# Editing an antibody Fv against a DUF4625 domain-containing protein

Target, a DUF4625 domain-containing protein from a Flavobacteriales bacterium: MKKIVIIAFVASMLTACVDTSDLPQIDNLTILNDSIQKAPGAVFQFTVDFSDDNGLSQYRVRVEDDFPNARTQDAPWYFVEGYEINGLSVSESQVIELPYPDLEQGRYRLDVIVQDIDLGESSESQHFFIYE

Starting Fv, numbered sequentially along each chain: VH: EVQLVESGGGLVQPGGSLRLSCAASGFVFRKHAMHWVRQAPGKGLEWVASIKVYNGDTSYADSVKGRFTISADTSKNTAYLQMNSLRAEDTAVYYCARFLKILLPGNDEGHYWGQGTLVTVSS VL: DIQMTQSPSSLSASVGDRVTITCRASQSVSIDLAWYQQKPGKAPKLLIYSASNLASGVPSRFSGSRSGTDFTLTISSLQPEDFATYYCQQYDSLPYTFGQGTKVEIK

The two are predicted to dock like this:
């Protein structure tokens, strides 16, 4: 693990307008198929853009059921995967196979969590639907 | 190396005040949330307050609302807990902590705790 | 607030025993569940993060698992140094709340 020494630039940043963009940004989170018929081989797909002033390091994708009244299903879907990324700006695309046949119809939630090299974190969520 | 060092604990009478400090190093303080968690003698861990250093948002446990104020000073990389109108039930070891959601390769110890500082509220 | 219900509150076991501690969340916390070990006079020590991932330097006899909102810490073969109190913590949404603890006593 490398240590990075940061010097001298702090004075110019302190005179600049302060904003909330110190954290990594999530933009254009887009579910390509937000209403999915359950079938063998069916997939859930999304795209997302990330950016950060200092550098990106990783993101995590979560998918879970989000049924009304906190209802659970017999074989709940708990998808979690992490991915390494780098640079100041990156576009990502994911294809996730549905856990056929045990998945119930209903509302599901996608969460995306991104982390930069300074361990700053941001998250964004969207819903999609699975039907029989 | 991440370090969190609490200070400012001590003995205080009911109705009194104390300010706790949590000096942070080894990470970019302004990008994180900081938390105070307390533990009364022989009892479990209780969340007290949090501050998102990056935007100033604060939150408090119902048991301390209106009496405790969490703050942060990014120039000193330090979080504070101002405790007013102290009661006997506030007697506890007070920990500061930093928690992260993503703990991937190279980040597996993103949950860090200080050593704690004892606050005793007694006549 | 998300309530974390931890059981049992205490247990006694012999060296070499398999020990299981459970924690139930009042709603989904995804995998944002940590297990801590705490010895008297010390800060909590992270054992497990993300429900099942072993923290650095933690012996492999410790493991964690998730089934829905139910989480389990297992010690496969209890050792004398495992005498401690154990806590679960959810860190999915603020406030990050804790189970009430499980005291493990070695018989």
């Amino acid at each position: 693990m490398k240590k990075i020494v940061i010097i001298a630039f702090v004075a110019s940043m302190l005179t600049a307008c302060v904003d909330t963009s110190d954290l990594p940004q999530i933009d254009n989170l887009t579910i390509l198929n937000d209403s999915i018929q359950k079938a063998p081989g069916a997939v859930f797909q999304f795209t997302v853009d990330f950016s950060d002033d200092n550098g990106l390091s990783q993101y995590r994708v979560r998918v879970e059921d989000d049924f009304p009244n906190a209802r659970t299903q017999d074989a709940p879907w708990y998808f979690v995967e992490g991915y390494e990324i780098n640079g100041l700006s990156v576009s990502e695309s994911q294809v996730i196979e549905l856990p056929y046949p045990d998945l119930e119809q209903g509302r599901y939630r996608l969460d995306v969590i991104v982390q930069d090299i300074d361990l700053g974190e941001s998250s964004e969520s969207q819903h999609f639907f699975i039907y029989e | 190396e991440v370090q969190l060092v609490e200070s400012g604990g001590g003995l205080v009478q009911p109705g009194g005040s104390l300010r706790l400090s949590c000096a942070a190093s080894g990470f970019v303080f302004r990008k994180h949330a900081m938390h105070w968690v307390r533990q009364a003698p022989g009892k479990g861990l209780e969340w007290v307050a949090s501050i998102k250093v990056y935007n100033g948002d604060t939150s408090y446990a119902d048991s301390v609302k209106g009496r405790f104020t969490i703050s942060a000073d990014t120039s000193k990389n330090t979080a504070y807990l101002q405790m007013n109108s102290l009661r006997a039930e506030d007697t506890a070891v007070y920990y500061c902590a930093r928690f992260l959601k993503i703990l991937l390769p190279g980040n597996d110890e993103g949950h860090y705790w200080g050593q704690g500082t004892l606050v005793t509220v007694s006549s | 607030d998300i309530q974390m219900t931890q059981s049992p509150s205490s247990l006694s076991a012999s060296v070499g025993d398999r020990v299981t501690i459970t924690c139930r969340a009042s709603q989904s916390v995804s995998i944002d569940l940590a297990w801590y070990q705490q010895k008297p006079g010390k800060a909590p020590k992270l054992l497990i993060y993300s429900a099942s991932n072993l923290a650095s330097g933690v012996p492999s006899r410790f493991s964690g698992s998730r089934s829905g909102t139910d989480f389990t810490l297992t010690i496969s073969s209890l050792q004398p140094e495992d005498f401690a109190t154990y806590y679960c913590q959810q860190y999915d949404s603020l406030p990050y709340t804790f189970g009430q603890g499980t005291k493990v006593e070695i018989k």

All structures and binding effects here are computed predictions, not measurements.

## Mutant 1

Heavy-chain K31→S + light-chain S28→Y is predicted to be a strongly affinity-reducing change. In the parent sequence, heavy-chain K31 in CDR-H1 forms salt bridges with target D116 and D118, hydrogen-bonds to the D22 backbone and rests against D118 and G120. Light-chain S28 in CDR-L1 hydrogen-bonds to target E64.

The mutant has no reliable placement on the target, so its contacts cannot be read. Serine lacks the charge and reach to replace lysine among aspartates, though the tyrosine could also contribute.

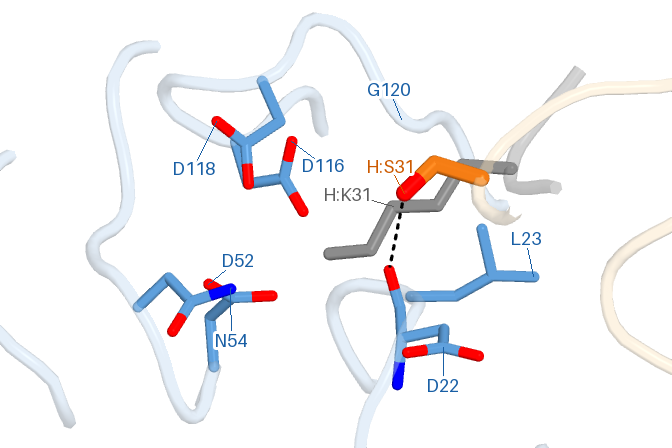
Heavy-chain K31→S near target D22, D116 and D118, with the old side chain gray, the new one orange and target residues blue. The close-ups each come from a single predicted structure, whose polar contacts are dashed; the discussion ignores those that don't recur across predictions.

## Mutant 2

With heavy-chain K31→R + heavy-chain L104→F, the modeled interaction is severely undermined. Arginine keeps the positive charge but ends in a broader, flat group. Phenylalanine enlarges a CDR-H3 leucine that lies against target Q58. The binding geometry is again uncertain, and either edit could be responsible.

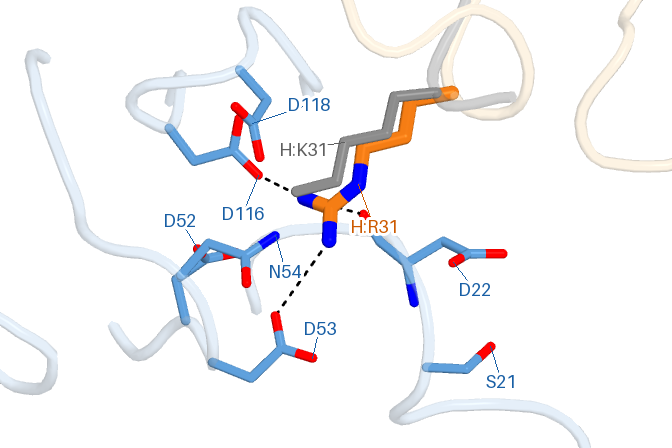
Heavy-chain K31→R with target D22, D52, D53, D116 and D118.

## Mutant 3

Checked in silico, heavy-chain K31→H + heavy-chain I102→P looks like a major downgrade. Histidine is shorter than lysine and mostly uncharged. Heavy-chain I102 in CDR-H3 sits against target Q58, Y59, R60, I113 and Q115, and its backbone hydrogen-bonds to Q115 and E121. Proline has no backbone NH to donate and constrains the loop. Both edits could plausibly hurt, but no dependable complex emerges to show how.

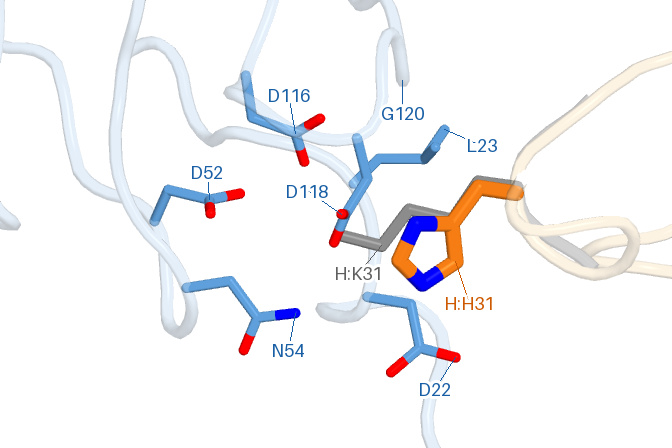
Heavy-chain K31→H laid onto the parent's pose, near target D22, D116 and D118.

## Mutant 4

From what the model says, light-chain D92→Y likely enhances binding. This CDR-L3 position gives up a salt bridge with target R62 and instead hydrogen-bonds to R109 and D111. Tyrosine's length and its hydroxyl, which can both donate and accept, appear to suit that oppositely charged pair.

Elsewhere, light-chain S28 gains a hydrogen bond to target R109, and heavy-chain R30 and K31 settle against target D22. This mutant becomes the parent sequence.

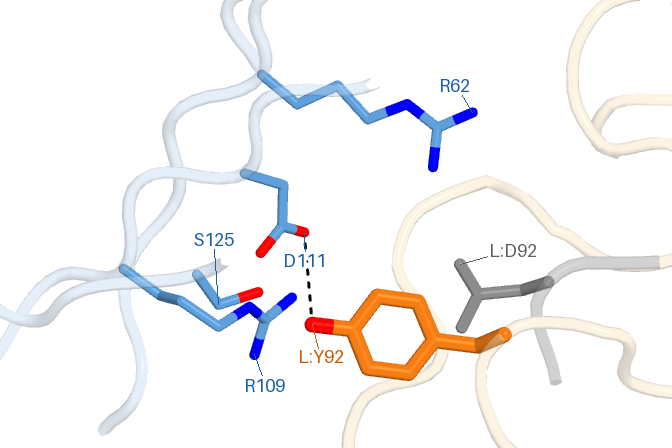
Light-chain D92→Y with target R62, R109 and D111.

## Mutant 5

The short version for heavy-chain V28→L: likely worse predicted binding. Both side chains touch target D118 from CDR-H1, so the extra carbon buys no new partner. The contacts do not explain the loss, and valine stays.

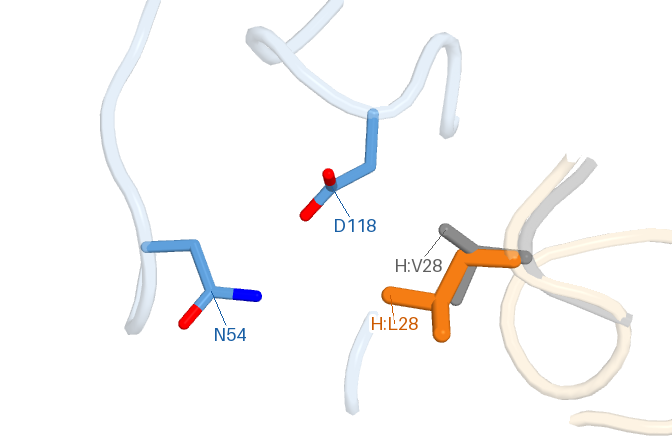
Heavy-chain V28→L beside target N54 and D118.

## Mutant 6

Heavy-chain L104→I is computed to be roughly affinity-neutral. Leucine only grazes target Q58 and R60 in the parent sequence, and isoleucine grazes Q58. Such a marginal contact probably leaves little to distinguish two similar side chains. The edit is not kept.

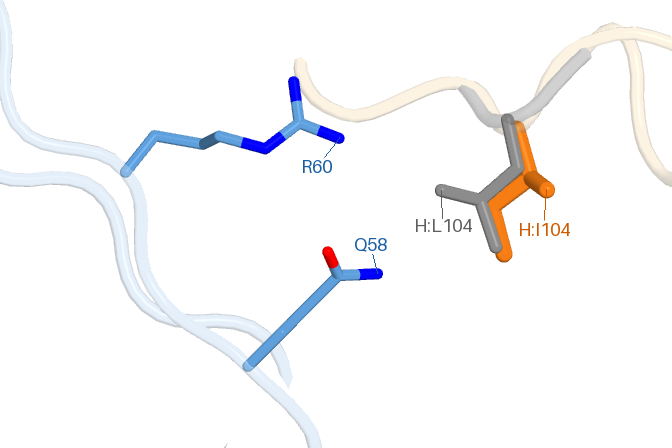
Heavy-chain L104→I near target Q58 and R60.

## Mutant 7

With heavy-chain Y54→F + light-chain S28→R, the predicted interaction is reinforced. Heavy-chain position 54 in CDR-H2 loses its hydroxyl and stays against target L23, a natural partner for a nonpolar ring.

Light-chain S28 hydrogen-bonds to target E64 and R109. Arginine replaces these bonds with salt bridges to E64 and D65, lies along D65, and hydrogen-bonds to the backbones of D65 and R71. A long cation in this acidic patch is a plausible source of the gain, although neither edit is tested alone. Both enter the parent sequence.

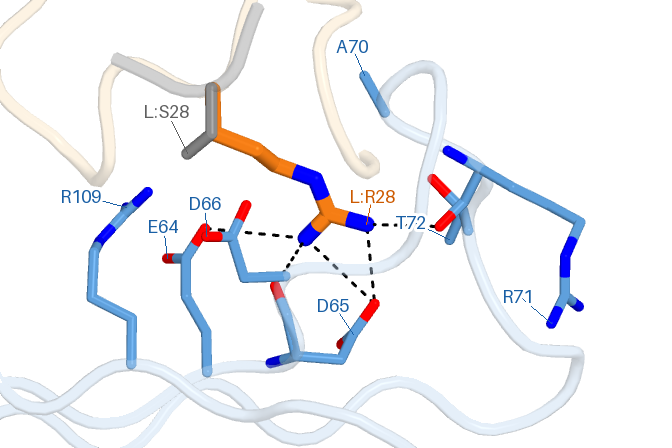
Light-chain S28→R with target E64, D65, R71 and R109.

## Mutant 8

In silico, heavy-chain N55→D + light-chain V29→I looks like a substantial downgrade. Neither position, in CDR-H2 and CDR-L1 respectively, holds a persistent target contact before or after.

The differences appear elsewhere. Light-chain R28 loses its packing on target D65 and its bond to the R71 backbone, and light-chain framework residue R66 loses its salt bridge to target E64. Heavy-chain K31 gains contact with target L23, while heavy-chain K101 gains a backbone bond to target R60 but approaches the like-charged R62. Altered loop shape, or added negative charge facing an acidic target, might underlie these shifts. Neither edit is kept.

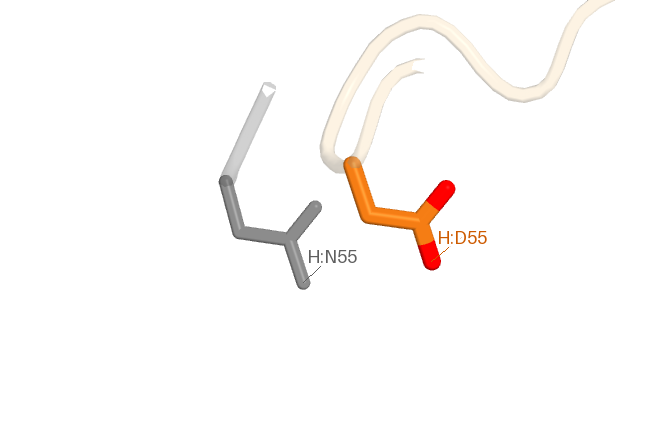
Heavy-chain N55→D, with no target residue close enough to draw.

## Mutant 9

The model suggests that heavy-chain L104→N + light-chain S30→D greatly diminishes binding. Heavy-chain N104 turns light contact with target Q58 and L119 into a hydrogen bond to Q58.

Light-chain S30 in CDR-L1 skims a patch of mixed charge: target R62, E64, R109 and D111. Aspartate forms salt bridges with the arginines but also sits near the carboxylates, where repulsion may outweigh the attraction. Light-chain R28 and G68 lose their bonds to target R71 and Y78, respectively, and heavy-chain R30 stops packing on target D22. The cost cannot be divided between the edits, and both are dropped.

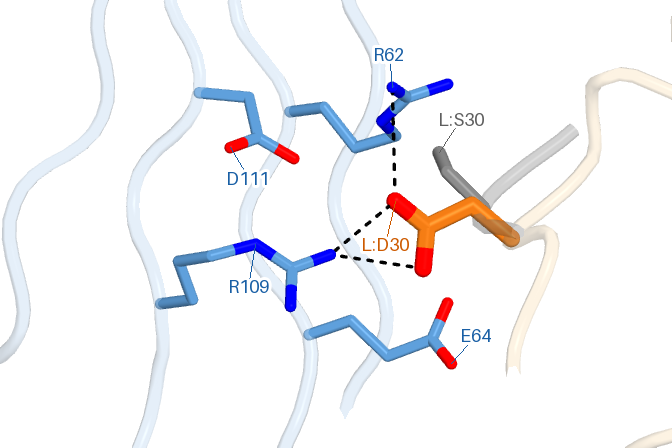
Light-chain S30→D among target R62, E64, R109 and D111.

## Mutant 10

In brief, for heavy-chain F54→I + light-chain Y92→N: likely no change in modeled binding. Heavy-chain I54 keeps the contact with target L23 and adds D22. Light-chain N92 gives up the tyrosine's bonds to target R109 and D111 and only brushes R62, while light-chain R28 picks up target A70.

Gains and losses may cancel, or the tyrosine's hydrogen bonds may matter less than they appear to. The parent sequence is unchanged.

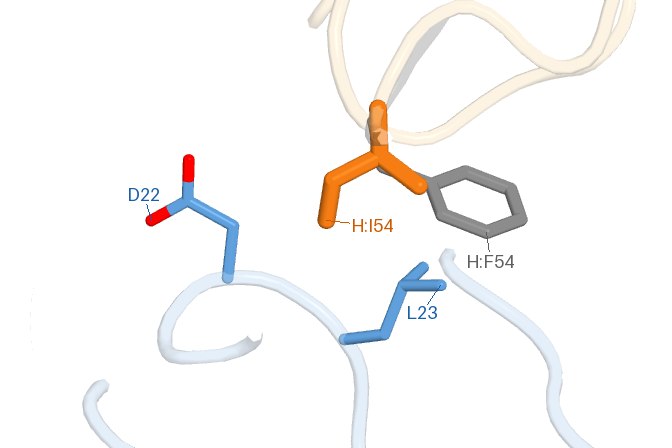
Heavy-chain F54→I beside target D22 and L23.

## Mutant 11

Heavy-chain I102→L comes out as an affinity-neutral change in the prediction. Leucine fits against the same target residues, Q58, R60, I113 and Q115, and preserves the backbone bonds to Q115 and E121. The site seems to accept either branching pattern. Heavy-chain K101 nears target R62 and light-chain Y92 loses its bond to target D111, with no evident net cost. Isoleucine stays.

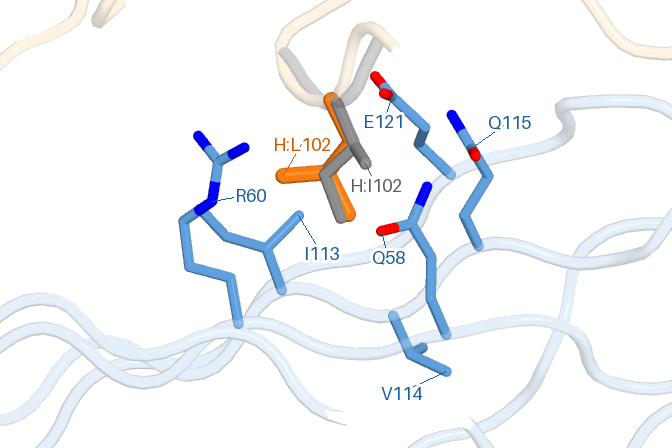
Heavy-chain I102→L with target Q58, R60, I113, Q115 and E121.

## Mutant 12

Due to heavy-chain L103→F, the computed interaction is strengthened. Leucine and phenylalanine alike make only glancing contact with target R60, and the visible gain is elsewhere, with heavy-chain K31 packing on target D116. The ring might steady CDR-H3, but its contacts do not account for the improvement. This mutant becomes the parent sequence.

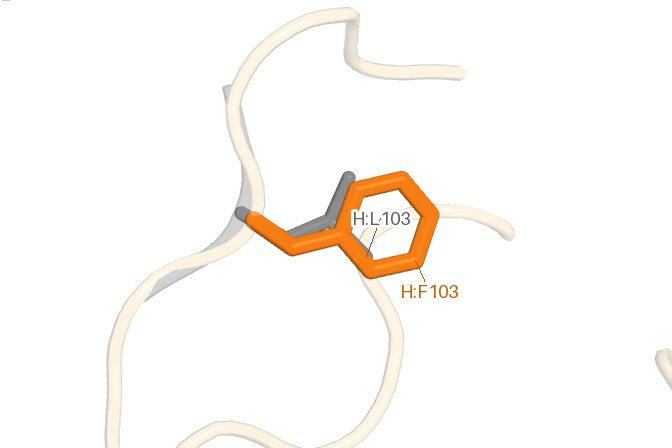
Heavy-chain L103→F, with no target residue within drawing range.

## Mutant 13

Checked in silico on its own, heavy-chain K31→R looks like a steep downgrade. Lysine now forms salt bridges with target D52, D116 and D118. Arginine keeps those to D52 and D116 and the bond to the D22 backbone, but trades the D118 salt bridge for D53. It also stops packing on D116 and G120 and leans on N54.

Positive charge alone is evidently insufficient. This acidic cluster seems to fit lysine's compact tip, which agrees with the poor predictions for the mutants carrying serine, histidine or arginine here. Lysine stays.

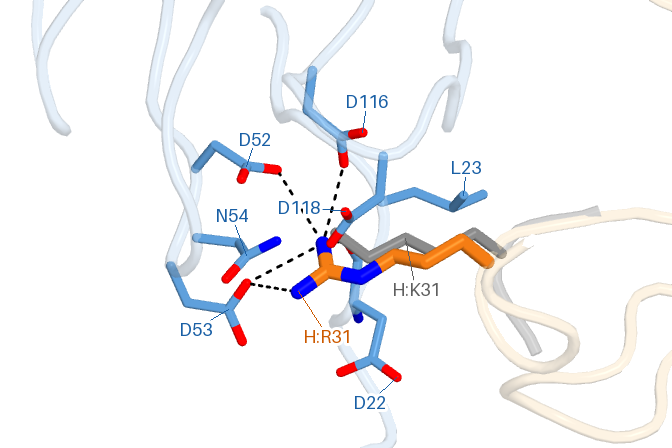
Heavy-chain K31→R among target D22, D52, D53, N54, D116 and D118.

## Mutant 14

According to the model, heavy-chain R30→K + light-chain S30→R likely weakens binding sharply. Heavy-chain K30 preserves the packing and salt bridge with target D22. Light-chain R30 exchanges serine's hydrogen bond to target R62 for salt bridges with E64 and D111, but comes close to the like-charged R109.

As with aspartate at this position, light-chain R28 and G68 lose their bonds to target R71 and Y78. Light-chain Y92 also stops packing on target R109. New contacts from heavy-chain I102 to target V114 and light-chain R28 to target D66 do not compensate. Either charge at light-chain position 30 meets a repelling neighbor, a plausible liability, though each is tested only alongside another edit. The parent sequence stands.

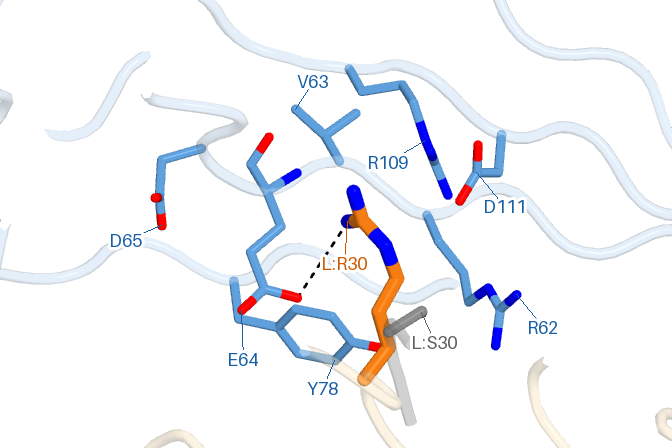
Light-chain S30→R among target R62, E64, R109 and D111.

## Mutant 15

The short version for heavy-chain F54→Y + light-chain Y92→D: likely weaker binding in the model. Both edits restore starting residues. Heavy-chain Y54 still lies on target L23, while light-chain D92 regains the salt bridge to target R62 and gives up R109 and D111. Packing of heavy-chain K31 on target D116 and light-chain I31 on target R62 also disappears.

Mutant 4 isolates the preference for tyrosine over aspartate, making light-chain position 92 the likelier cause. Neither reversion is kept.

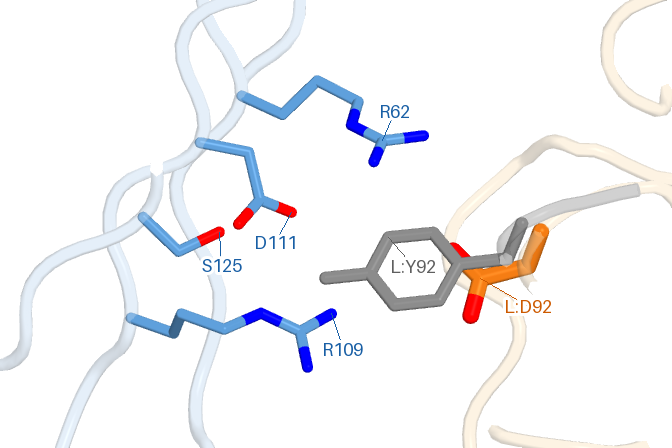
Light-chain Y92→D with target R62, R109 and D111.

## Mutant 16

Heavy-chain K101→F is predicted to be an affinity-reducing change. This CDR-H3 residue keeps its backbone hydrogen bond to target E121, and the ring adds packing there. However, heavy-chain K31 no longer packs on target D116, and light-chain R28 shifts toward target E64, losing its D65 packing and R71 backbone bond. Removing a positive charge near an acidic surface may also cost something, although the lysine has no salt bridge. The edit is dropped.

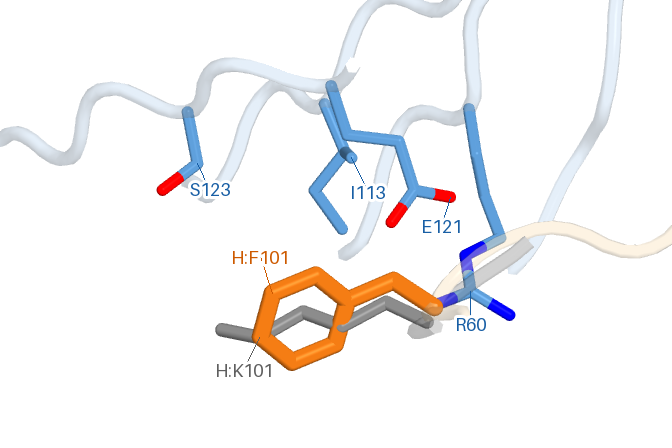
Heavy-chain K101→F with target R60, I113, E121 and S123.

## The resulting Fv

The best design is mutant 12, carrying heavy-chain Y54→F + heavy-chain L103→F + light-chain S28→R + light-chain D92→Y. It is predicted to bind far better than the starting Fv, with a confidently modeled interface.

Final sequence: VH: EVQLVESGGGLVQPGGSLRLSCAASGFVFRKHAMHWVRQAPGKGLEWVASIKVFNGDTSYADSVKGRFTISADTSKNTAYLQMNSLRAEDTAVYYCARFLKIFLPGNDEGHYWGQGTLVTVSS VL: DIQMTQSPSSLSASVGDRVTITCRASQRVSIDLAWYQQKPGKAPKLLIYSASNLASGVPSRFSGSRSGTDFTLTISSLQPEDFATYYCQQYYSLPYTFGQGTKVEIK

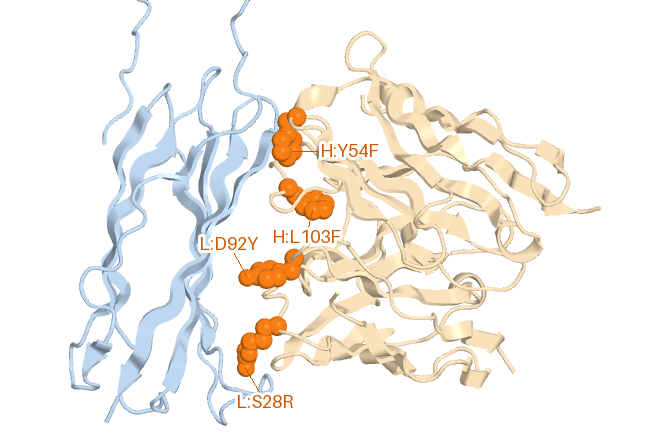
The final complex, with the target pale blue, the binder pale orange and side chains that differ from the start as orange spheres.

## What this target wants from a binder

The predictions favor well-fitted cations at the target's acidic patches. Lysine at heavy-chain 31 serves target D52, D116 and D118, and heavy-chain R30 pairs with target D22. Light-chain R28, whose gain is shared with another edit, and light-chain R66 cover the target's E64 and D65 patch.

In CDR-H3, they favor isoleucine or leucine at heavy-chain 102, against target Q58, R60, I113 and Q115, with backbone bonds to Q115 and E121. They also prefer lysine over phenylalanine at heavy-chain 101 and, for unclear reasons, phenylalanine over leucine at heavy-chain 103. Heavy-chain 54 appears to suit a hydrophobic side chain against target L23.

Around the mixed charges of target R62, E64, R109 and D111, neutral polar residues fare best at the positions varied: serine at light-chain 30, and tyrosine rather than aspartate at light-chain 92, where asparagine may also serve. The unedited light-chain D32 keeps a salt bridge to target R62.

The predictions argue against replacing heavy-chain K31, even with arginine, and against leucine at heavy-chain 28. Evidence from paired edits also cautions against proline at heavy-chain 102, either charge at light-chain 30, and treating residues without target contacts as free to change.